# Shaping a nanobody to fit ImmR

A histidine sat in a loop just past the end of a helix in ImmR, a helix-turn-helix transcriptional regulator from Bacillota. Histidine offers a partner both a flat ring and polar atoms, and in a loop its backbone can be free to form hydrogen bonds too. The surrounding site mixed hydrophobic side chains with lysines, glutamates and other polar residues.

The target sequence: MNILGKRIKQLREENHLNQIELAKTLNISNTTLSQYETGQRVPSDDVKIKICKIFNVTLDYLLGVSETRNYETETIAAHHDGEEFTNEELEEIEAFKEFVKSRRNK

The starting nanobody: QVQLQESGGGLVQPGGSLRLSCAASGTIDSMNAMGWYRQAPGKERELVASIINDEFTPYAESVEGRFTISRDNVKNTLYLQMNSLKPEDTAMYYCRDFRRNSWGQGTQVTVSS

Structure prediction before any mutation:
Amino acid sequence: MNILGKRIKQLREENHLNQIELAKTLNISNTTLSQYETGQRVPSDDVKIKICKIFNVTLDYLLGVSETRNYETETIAAHHDGEEFTNEELEEIEAFKEFVKSRRNK
Amino acid sequence: QVQLQESGGGLVQPGGSLRLSCAASGTIDSMNAMGWYRQAPGKERELVASIINDEFTPYAESVEGRFTISRDNVKNTLYLQMNSLKPEDTAMYYCRDFRRNSWGQGTQVTVSS
């Protein structure tokens, strides 16, 4: 359930930062960051945007809507082994992502 | 893979200034998060300043207002301007690329009369 917190922790560890270092970068307390990572507290939109900028990822990735990070724009279907999506299928995938996003905050 | 080389350390009197440089070479797709660390003899290595996406430049409290981190993206060089140096700033200073977990060899800063 706590995909946002798990992804914050994953991104932090991939960048070889401990909690004190990332908290300092975000200008928050170490306790607050720990609560974000465990899901005990949800970061504000401003903090979410800052995290995306720090780790160069999309908000969709951070919130668990996408498995694809922003800076490496490769789809699951980018391989040539017969797993390509048609343009119509890509349009449907995008529409589904917008539907999921509209439900998440409500 | 990235290689980091620090320079600019030396001996300086209290109140003096130094500017450290960290030249990056090798395969660079993006160096969006870098930092300066220091390690005094017998102490743990500590983060002094970092620069992230050229937008966020947090500093350790002990150096706030005295040190300035900056980067030249054309030369792929990270800088640390150190002003109003104190004896407690004496340490080996290291440059780090966070994403690749790459470290330089270090440059010694000694603040002594």

In each round, a script edited the best design so far, called the reference. The structures and outcomes are all model-based predictions, and none has been checked by experiment. Nanobody residues are numbered sequentially rather than by an antibody scheme, and the binding loops are called CDR1, CDR2 and CDR3.

## Round 1: Pro58Asp

Pro58Asp, in CDR2, ranked lower than the starting design. The proline had rested against the target's Thr25, while the aspartate variant could not be placed reliably. Trading a rigid, nonpolar ring for a negative charge may have spoiled that fit.

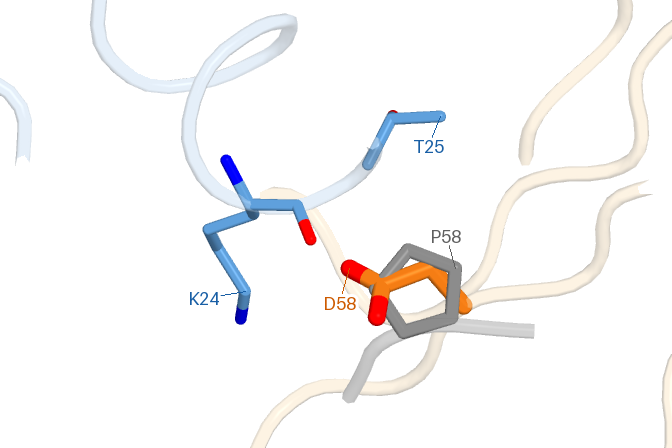
Pro58Asp near the target's Lys24 and Thr25, with the old side chain in gray, the new one in orange and target residues in blue. These views use one predicted model apiece and draw its polar contacts as dashes; only those that persist from model to model count as bonds in the text.

## Round 2: Ile52Gln and Arg99Ser

Ile52Gln in CDR2 and Arg99Ser in CDR3 together came out behind in the prediction. Ile52 had packed against the target's Thr25 and Ile54, whereas Arg99 only grazed its Glu14, Asn15 and His16. The variant's position was uncertain. Lost hydrophobic packing was a plausible cause, but the edits were not tested separately.

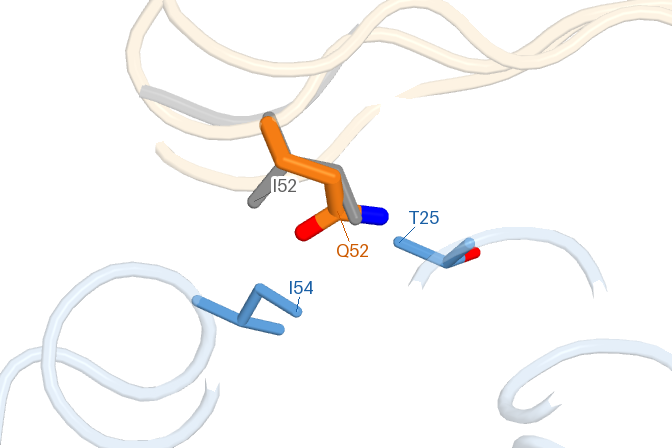
Ile52Gln beside the target's Thr25 and Ile54, with the variant laid onto the earlier pose.

## Round 3: Asn53Tyr

The CDR2 edit Asn53Tyr was expected to hurt. Asparagine had formed a hydrogen bond to the backbone of the target's Lys53, and no dependable pose emerged with tyrosine. The much longer side chain probably could not reproduce that close polar contact.

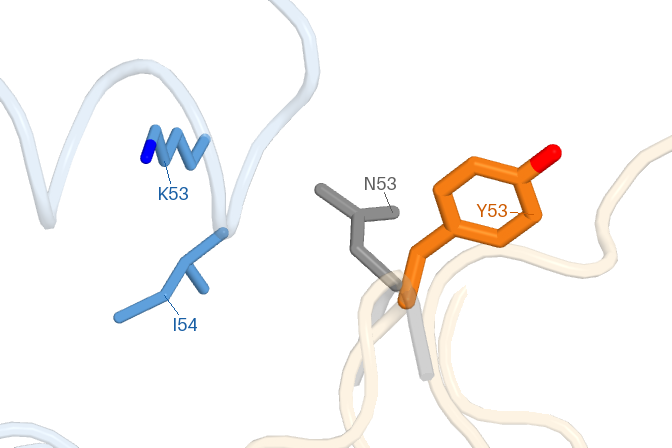
Asn53Tyr overlaid on the earlier pose, with the target's Lys53 and Ile54.

## Round 4: Arg96Tyr

With Arg96Tyr in CDR3, the nanobody was expected to be a weaker binder. Arginine had lain against the target's His16 and hydrogen-bonded to its backbone. The model could not settle on a placement for the variant, perhaps because a stiff ring could not do both jobs of the long, flexible arginine.

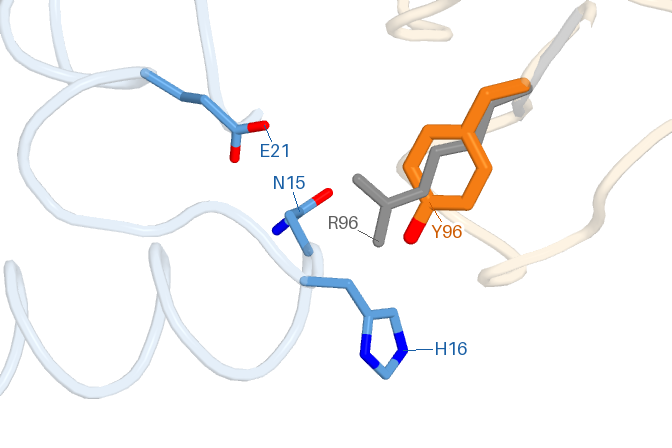
Arg96Tyr superimposed on the earlier pose, near the target's Asn15, His16 and Glu21.

## Round 5: Phe56Ile and Arg96Ala

Pairing Phe56Ile in CDR2 with Arg96Ala in CDR3 gave a design that ranked lower, so the starting nanobody remained the reference. Phe56 had packed against the target's Lys50, Lys53 and Ile54, and alanine lacked the means to make Arg96's hydrogen bond to the target's His16 backbone. Either edit could have mattered, and there was no trustworthy pose to inspect.

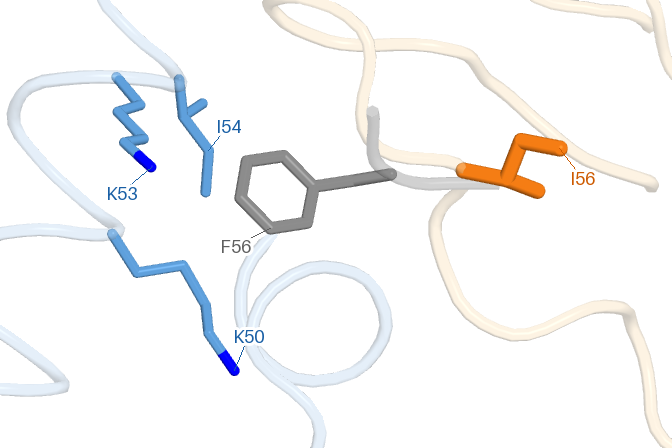
Phe56Ile laid onto the earlier pose, with the target's Lys50, Lys53 and Ile54.

## Round 6: Ala33Ile

Ala33Ile, in CDR1, came out ahead in the prediction and became the reference. Alanine had made no steady contact, but isoleucine reached the target's Asn15 and Phe55, and the pose shifted. The larger, branched side chain seemed to fill space beside an aromatic ring that a methyl group had left empty.

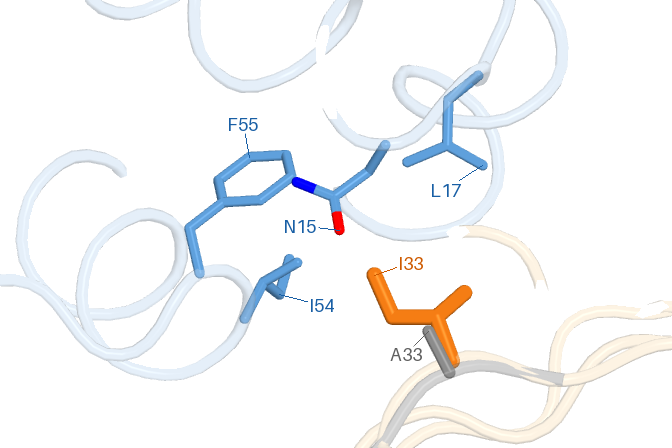
Ala33Ile among the target's Asn15, Leu17, Ile54 and Phe55, with the old binder laid onto the new pose.

## Round 7: Phe98Trp

Phe98Trp, in CDR3, ranked lower. Tryptophan kept phenylalanine's backbone hydrogen bond to the target's His16 and its packing against Leu17, and also reached the target's Thr25. As the pose shifted, the binder's Met31 met the target's Asn56, but the binder's Phe56 lost contact with the target's Ile54. Making room for the larger ring may have cost more than the new contacts returned.

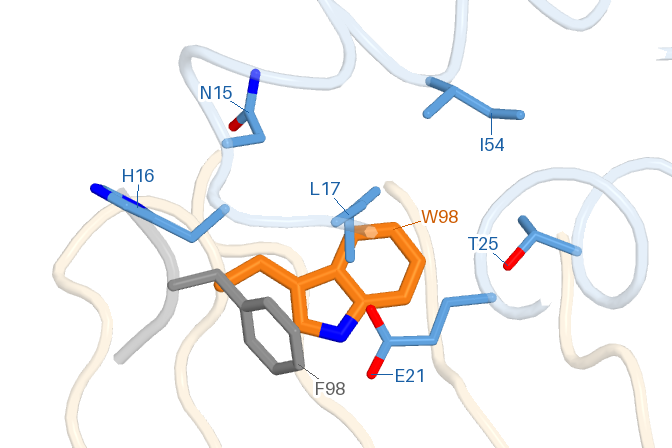
Phe98Trp with target residues including His16, Leu17, Thr25 and Ile54.

## Round 8: Thr57Ile and Phe98Arg

The combination of Thr57Ile in CDR2 and Phe98Arg in CDR3 came out far behind in the prediction. Thr57 had no steady partner, while Phe98 had leaned on the target's Leu17. A long, charged side chain may have suited that spot poorly, though the variant gave no reliable pose to confirm it.

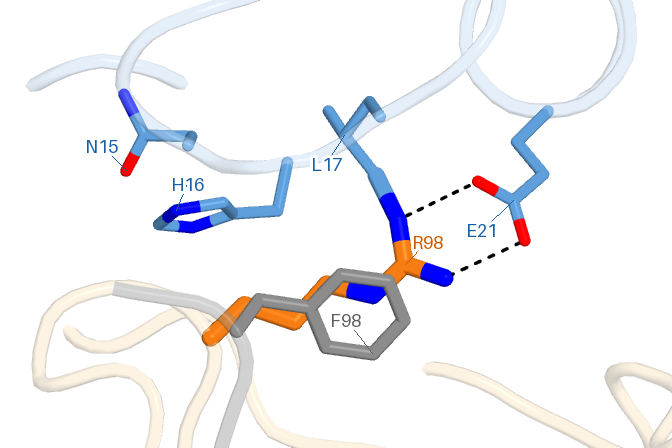
Phe98Arg near the target's Asn15, His16, Leu17 and Glu21.

## Round 9: Phe98Asn

The CDR3 edit Phe98Asn was expected to help, and it was carried forward. In a shifted pose, the residue's backbone still hydrogen-bonded to the target's His16, and its new amide side chain bonded to the histidine's backbone as well. Packing against the target's Leu17 dropped away in this model, suggesting that a compact, well-placed polar group was worth more here than an aromatic ring.

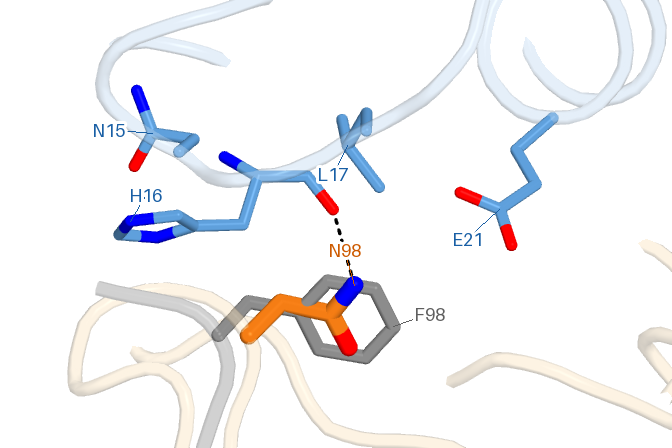
Phe98Asn beside the target's Asn15, His16, Leu17 and Glu21.

## Round 10: Arg99Thr and Asn101Gln

With Arg99Thr and Asn101Gln, both in CDR3, the design was expected to be a much weaker binder. Arg99 had only brushed the target from Glu14 to His16, and Asn101 had packed against that histidine. The variant could not be positioned with confidence. Those modest contacts did not explain so large a drop or show which edit caused it.

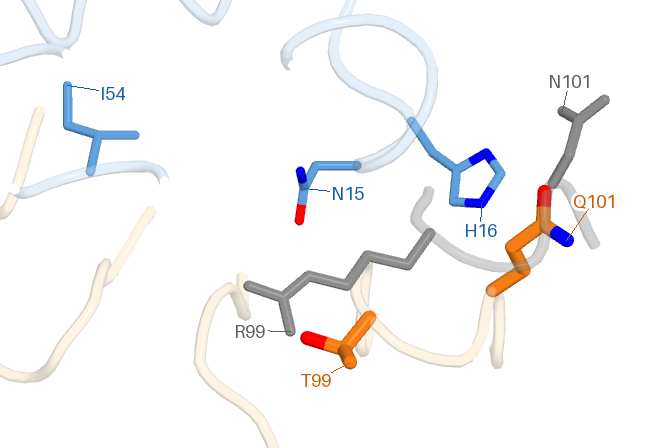
Arg99Thr and Asn101Gln with the target's Asn15, His16 and Ile54.

## Round 11: Met31Phe and Pro58Thr

Met31Phe in CDR1 and Pro58Thr in CDR2 together ranked higher, and both entered the reference. Phenylalanine kept methionine's contact with the target's Asn56 and added its neighbor Phe55. Threonine packed against the target's Lys24 and Thr25, as proline had by this stage. The meeting of aromatic side chains was an appealing explanation, but neither edit could be credited alone.

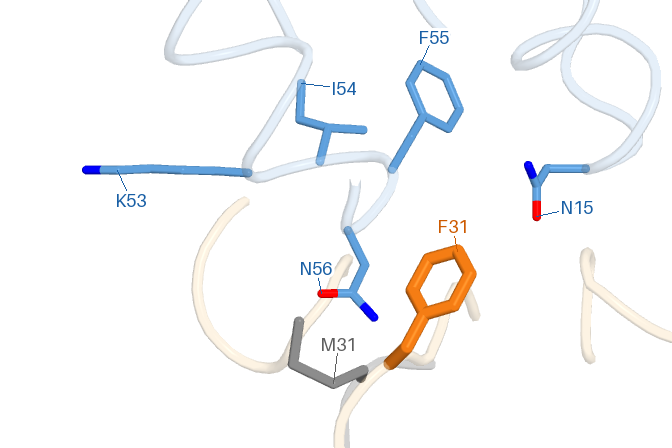
Met31Phe with target residues including Ile54, Phe55 and Asn56.

## Round 12: Thr57Ile and Asn101Asp

Thr57Ile in CDR2 plus Asn101Asp in CDR3 was expected to make a stronger binder, and both were kept. Binder position 57 still had no steady contact, and aspartate lay against the target's His16 just as asparagine had, so the contacts left the gain unexplained. The result did hint that arginine had been the problem in round 8, although the reference had changed since then.

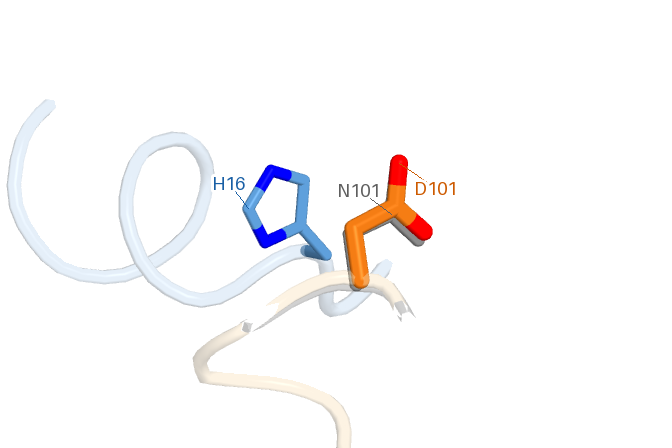
Asn101Asp beside the target's His16, with the old binder laid onto the new pose.

## Round 13: Phe31Tyr and Asn98Glu

Phe31Tyr in CDR1 and Asn98Glu in CDR3 together ranked far lower. Phe31 had packed against the target's Phe55 and Asn56. Asn98 had hydrogen-bonded with the target's His16 and by now also touched its Leu17. No convincing pose emerged, and either the added hydroxyl or the longer, charged glutamate could have upset a close fit.

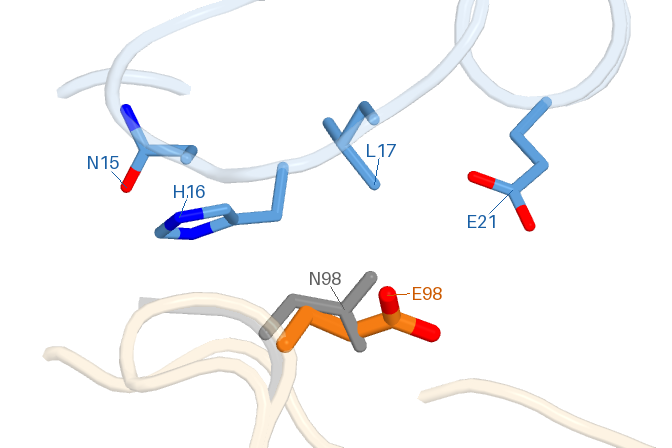
Asn98Glu near the target's Asn15, His16, Leu17 and Glu21.

## Round 14: Thr27Val and Phe56Thr

Combining Thr27Val in CDR1 with Phe56Thr in CDR2 was expected to hurt badly. Binder position 27 made no steady contact before or after. Phe56 had spanned the target's Thr25, Lys53 and Ile54, whereas threonine merely skimmed Thr25. The binder's Tyr59 also lost its backbone hydrogen bond to the target's Lys24. These changes pointed toward the missing ring, without ruling out an effect of Thr27Val.

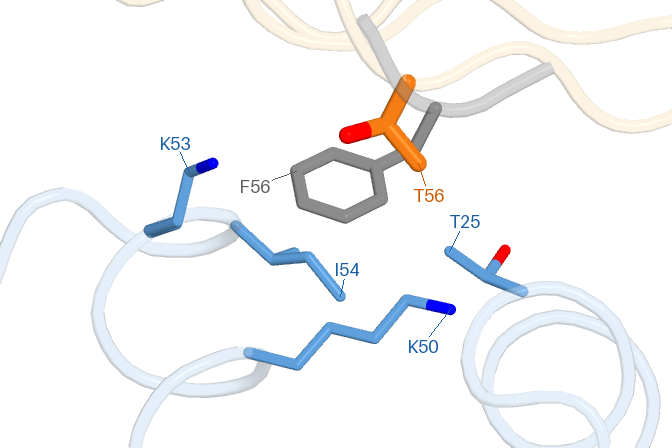
Phe56Thr with the target's Thr25, Lys50, Lys53 and Ile54.

## Round 15: Ile33Val

Ile33Val, in CDR1, came out behind in the prediction. Isoleucine had touched the target's Asn15, Leu17 and Phe55, but valine, one carbon smaller, reached only Leu17. The binder's Phe31 gained contact with the target's Ile54, while its framework residue Tyr37 stopped packing against the target's Glu21. As with alanine, the side chain appeared too short for the space.

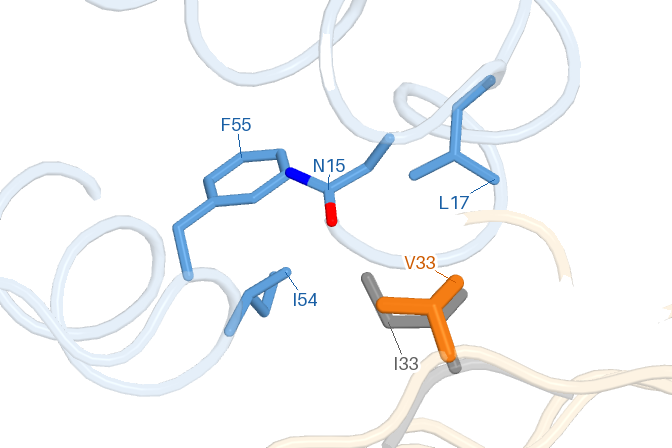
Ile33Val among the target's Asn15, Leu17, Ile54 and Phe55.

## Round 16: Phe31Met and Asn98Arg

A design with Phe31Met in CDR1 and Asn98Arg in CDR3 ranked far lower. Methionine lost the ring's contact with the target's Phe55 and only grazed its Asn15, Ile54 and Asn56. Arginine preserved asparagine's contacts and added a salt bridge to the target's Glu21. However, the binder's Tyr37 no longer packed against that glutamate, and its Arg96 lost the hydrogen bond to the target's His16 backbone. The salt bridge apparently could not offset these combined losses.

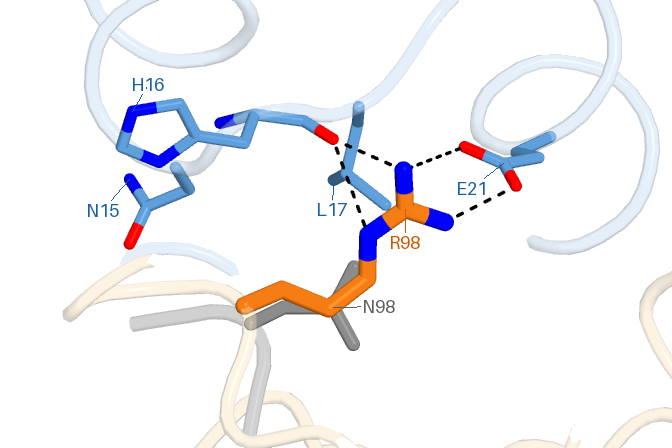
Asn98Arg with the target's Asn15, His16, Leu17 and Glu21.

## Round 17: Glu55Arg and Arg96Leu

Glu55Arg in CDR2, together with Arg96Leu in CDR3, came out far behind in the prediction. Glu55 had formed a salt bridge with the target's Lys53 in the starting design, though by now it only brushed it. Arginine may have been repelled by that lysine, and leucine could not supply Arg96's hydrogen bond to the target's His16 backbone. With no reliable pose, the blame remained unassigned.

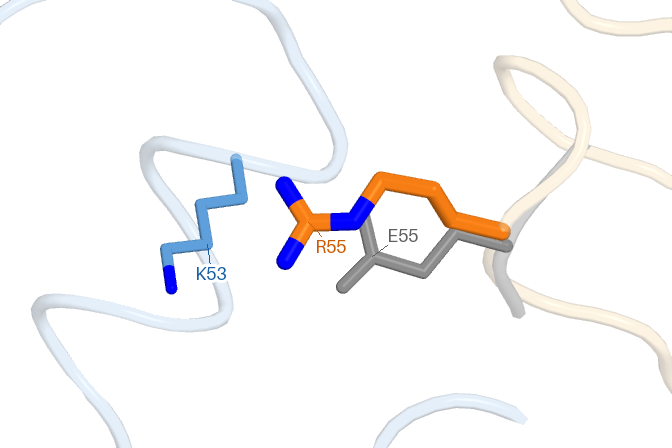
Glu55Arg beside the target's Lys53.

## Round 18: Phe56Leu

Phe56Leu, in CDR2, was expected to give a much weaker binder. Leucine kept contact with the target's Ile54 but lost its Thr25 and Lys53. Although the binder's Phe31 gained packing against Ile54, the hydrogen bond from the binder's Asn53 to the Ile54 backbone disappeared, as did the one between the binder's Tyr59 backbone and the target's Lys24. This isolated edit suggested that hydrophobicity was not enough, and that the broad ring helped seat the rest of CDR2.

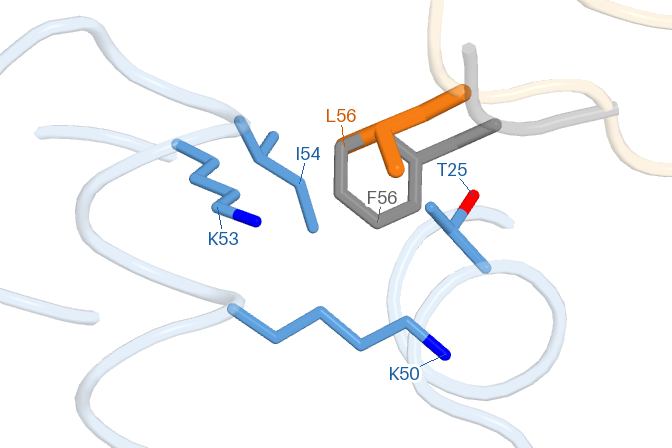
Phe56Leu with the target's Thr25, Lys50, Lys53 and Ile54.

## What ImmR wanted from a binder

The best design was the reference from round 12, carrying Met31Phe, Ala33Ile, Thr57Ile, Pro58Thr, Phe98Asn and Asn101Asp. It ranked far higher than the start, and its interface was predicted with confidence.

The final sequence: QVQLQESGGGLVQPGGSLRLSCAASGTIDSFNIMGWYRQAPGKERELVASIINDEFITYAESVEGRFTISRDNVKNTLYLQMNSLKPEDTAMYYCRDNRRDSWGQGTQVTVSS

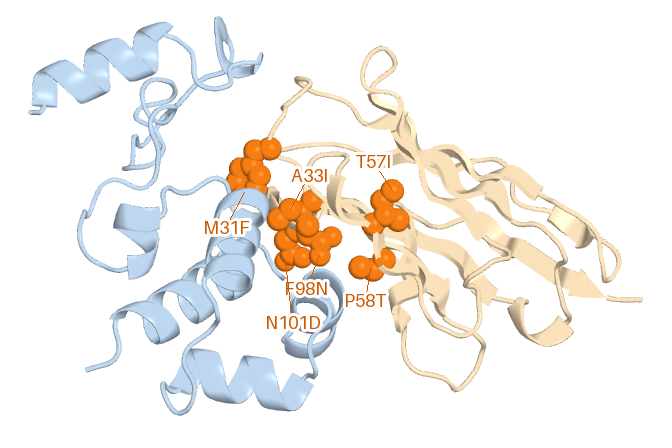
The whole final complex, with the target in pale blue, the binder in pale orange and side chains that differ from the start as orange spheres.

Around the target's His16, the predictions favored polar CDR3 side chains able to reach its backbone: arginine at 96 and a small, neutral asparagine at 98, with Asp101 resting against the histidine. Across the target's Leu17, Ile54 and Phe55, they favored hydrophobic binder residues of sufficient reach, most clearly isoleucine at 33 and phenylalanine at 56. The binder's Phe31 and Ile52 fitted the same pattern, though their evidence came from paired edits. Asn53 supplied hydrogen bonds to the target's backbone, while the binder's Tyr37, Thr58 and Tyr59 met the helix bearing the target's Glu21, Lys24 and Thr25.

The predictions argued against shortening the binder's side chain at 33, removing the ring at 56, or placing aspartate at 58, tyrosine at 53 or 96, or tryptophan at 98. Designs with a charge at 98 or without Arg99 also fell behind, always alongside another edit. Overall, the predictions favored filling gaps while preserving the existing packing and backbone hydrogen bonds.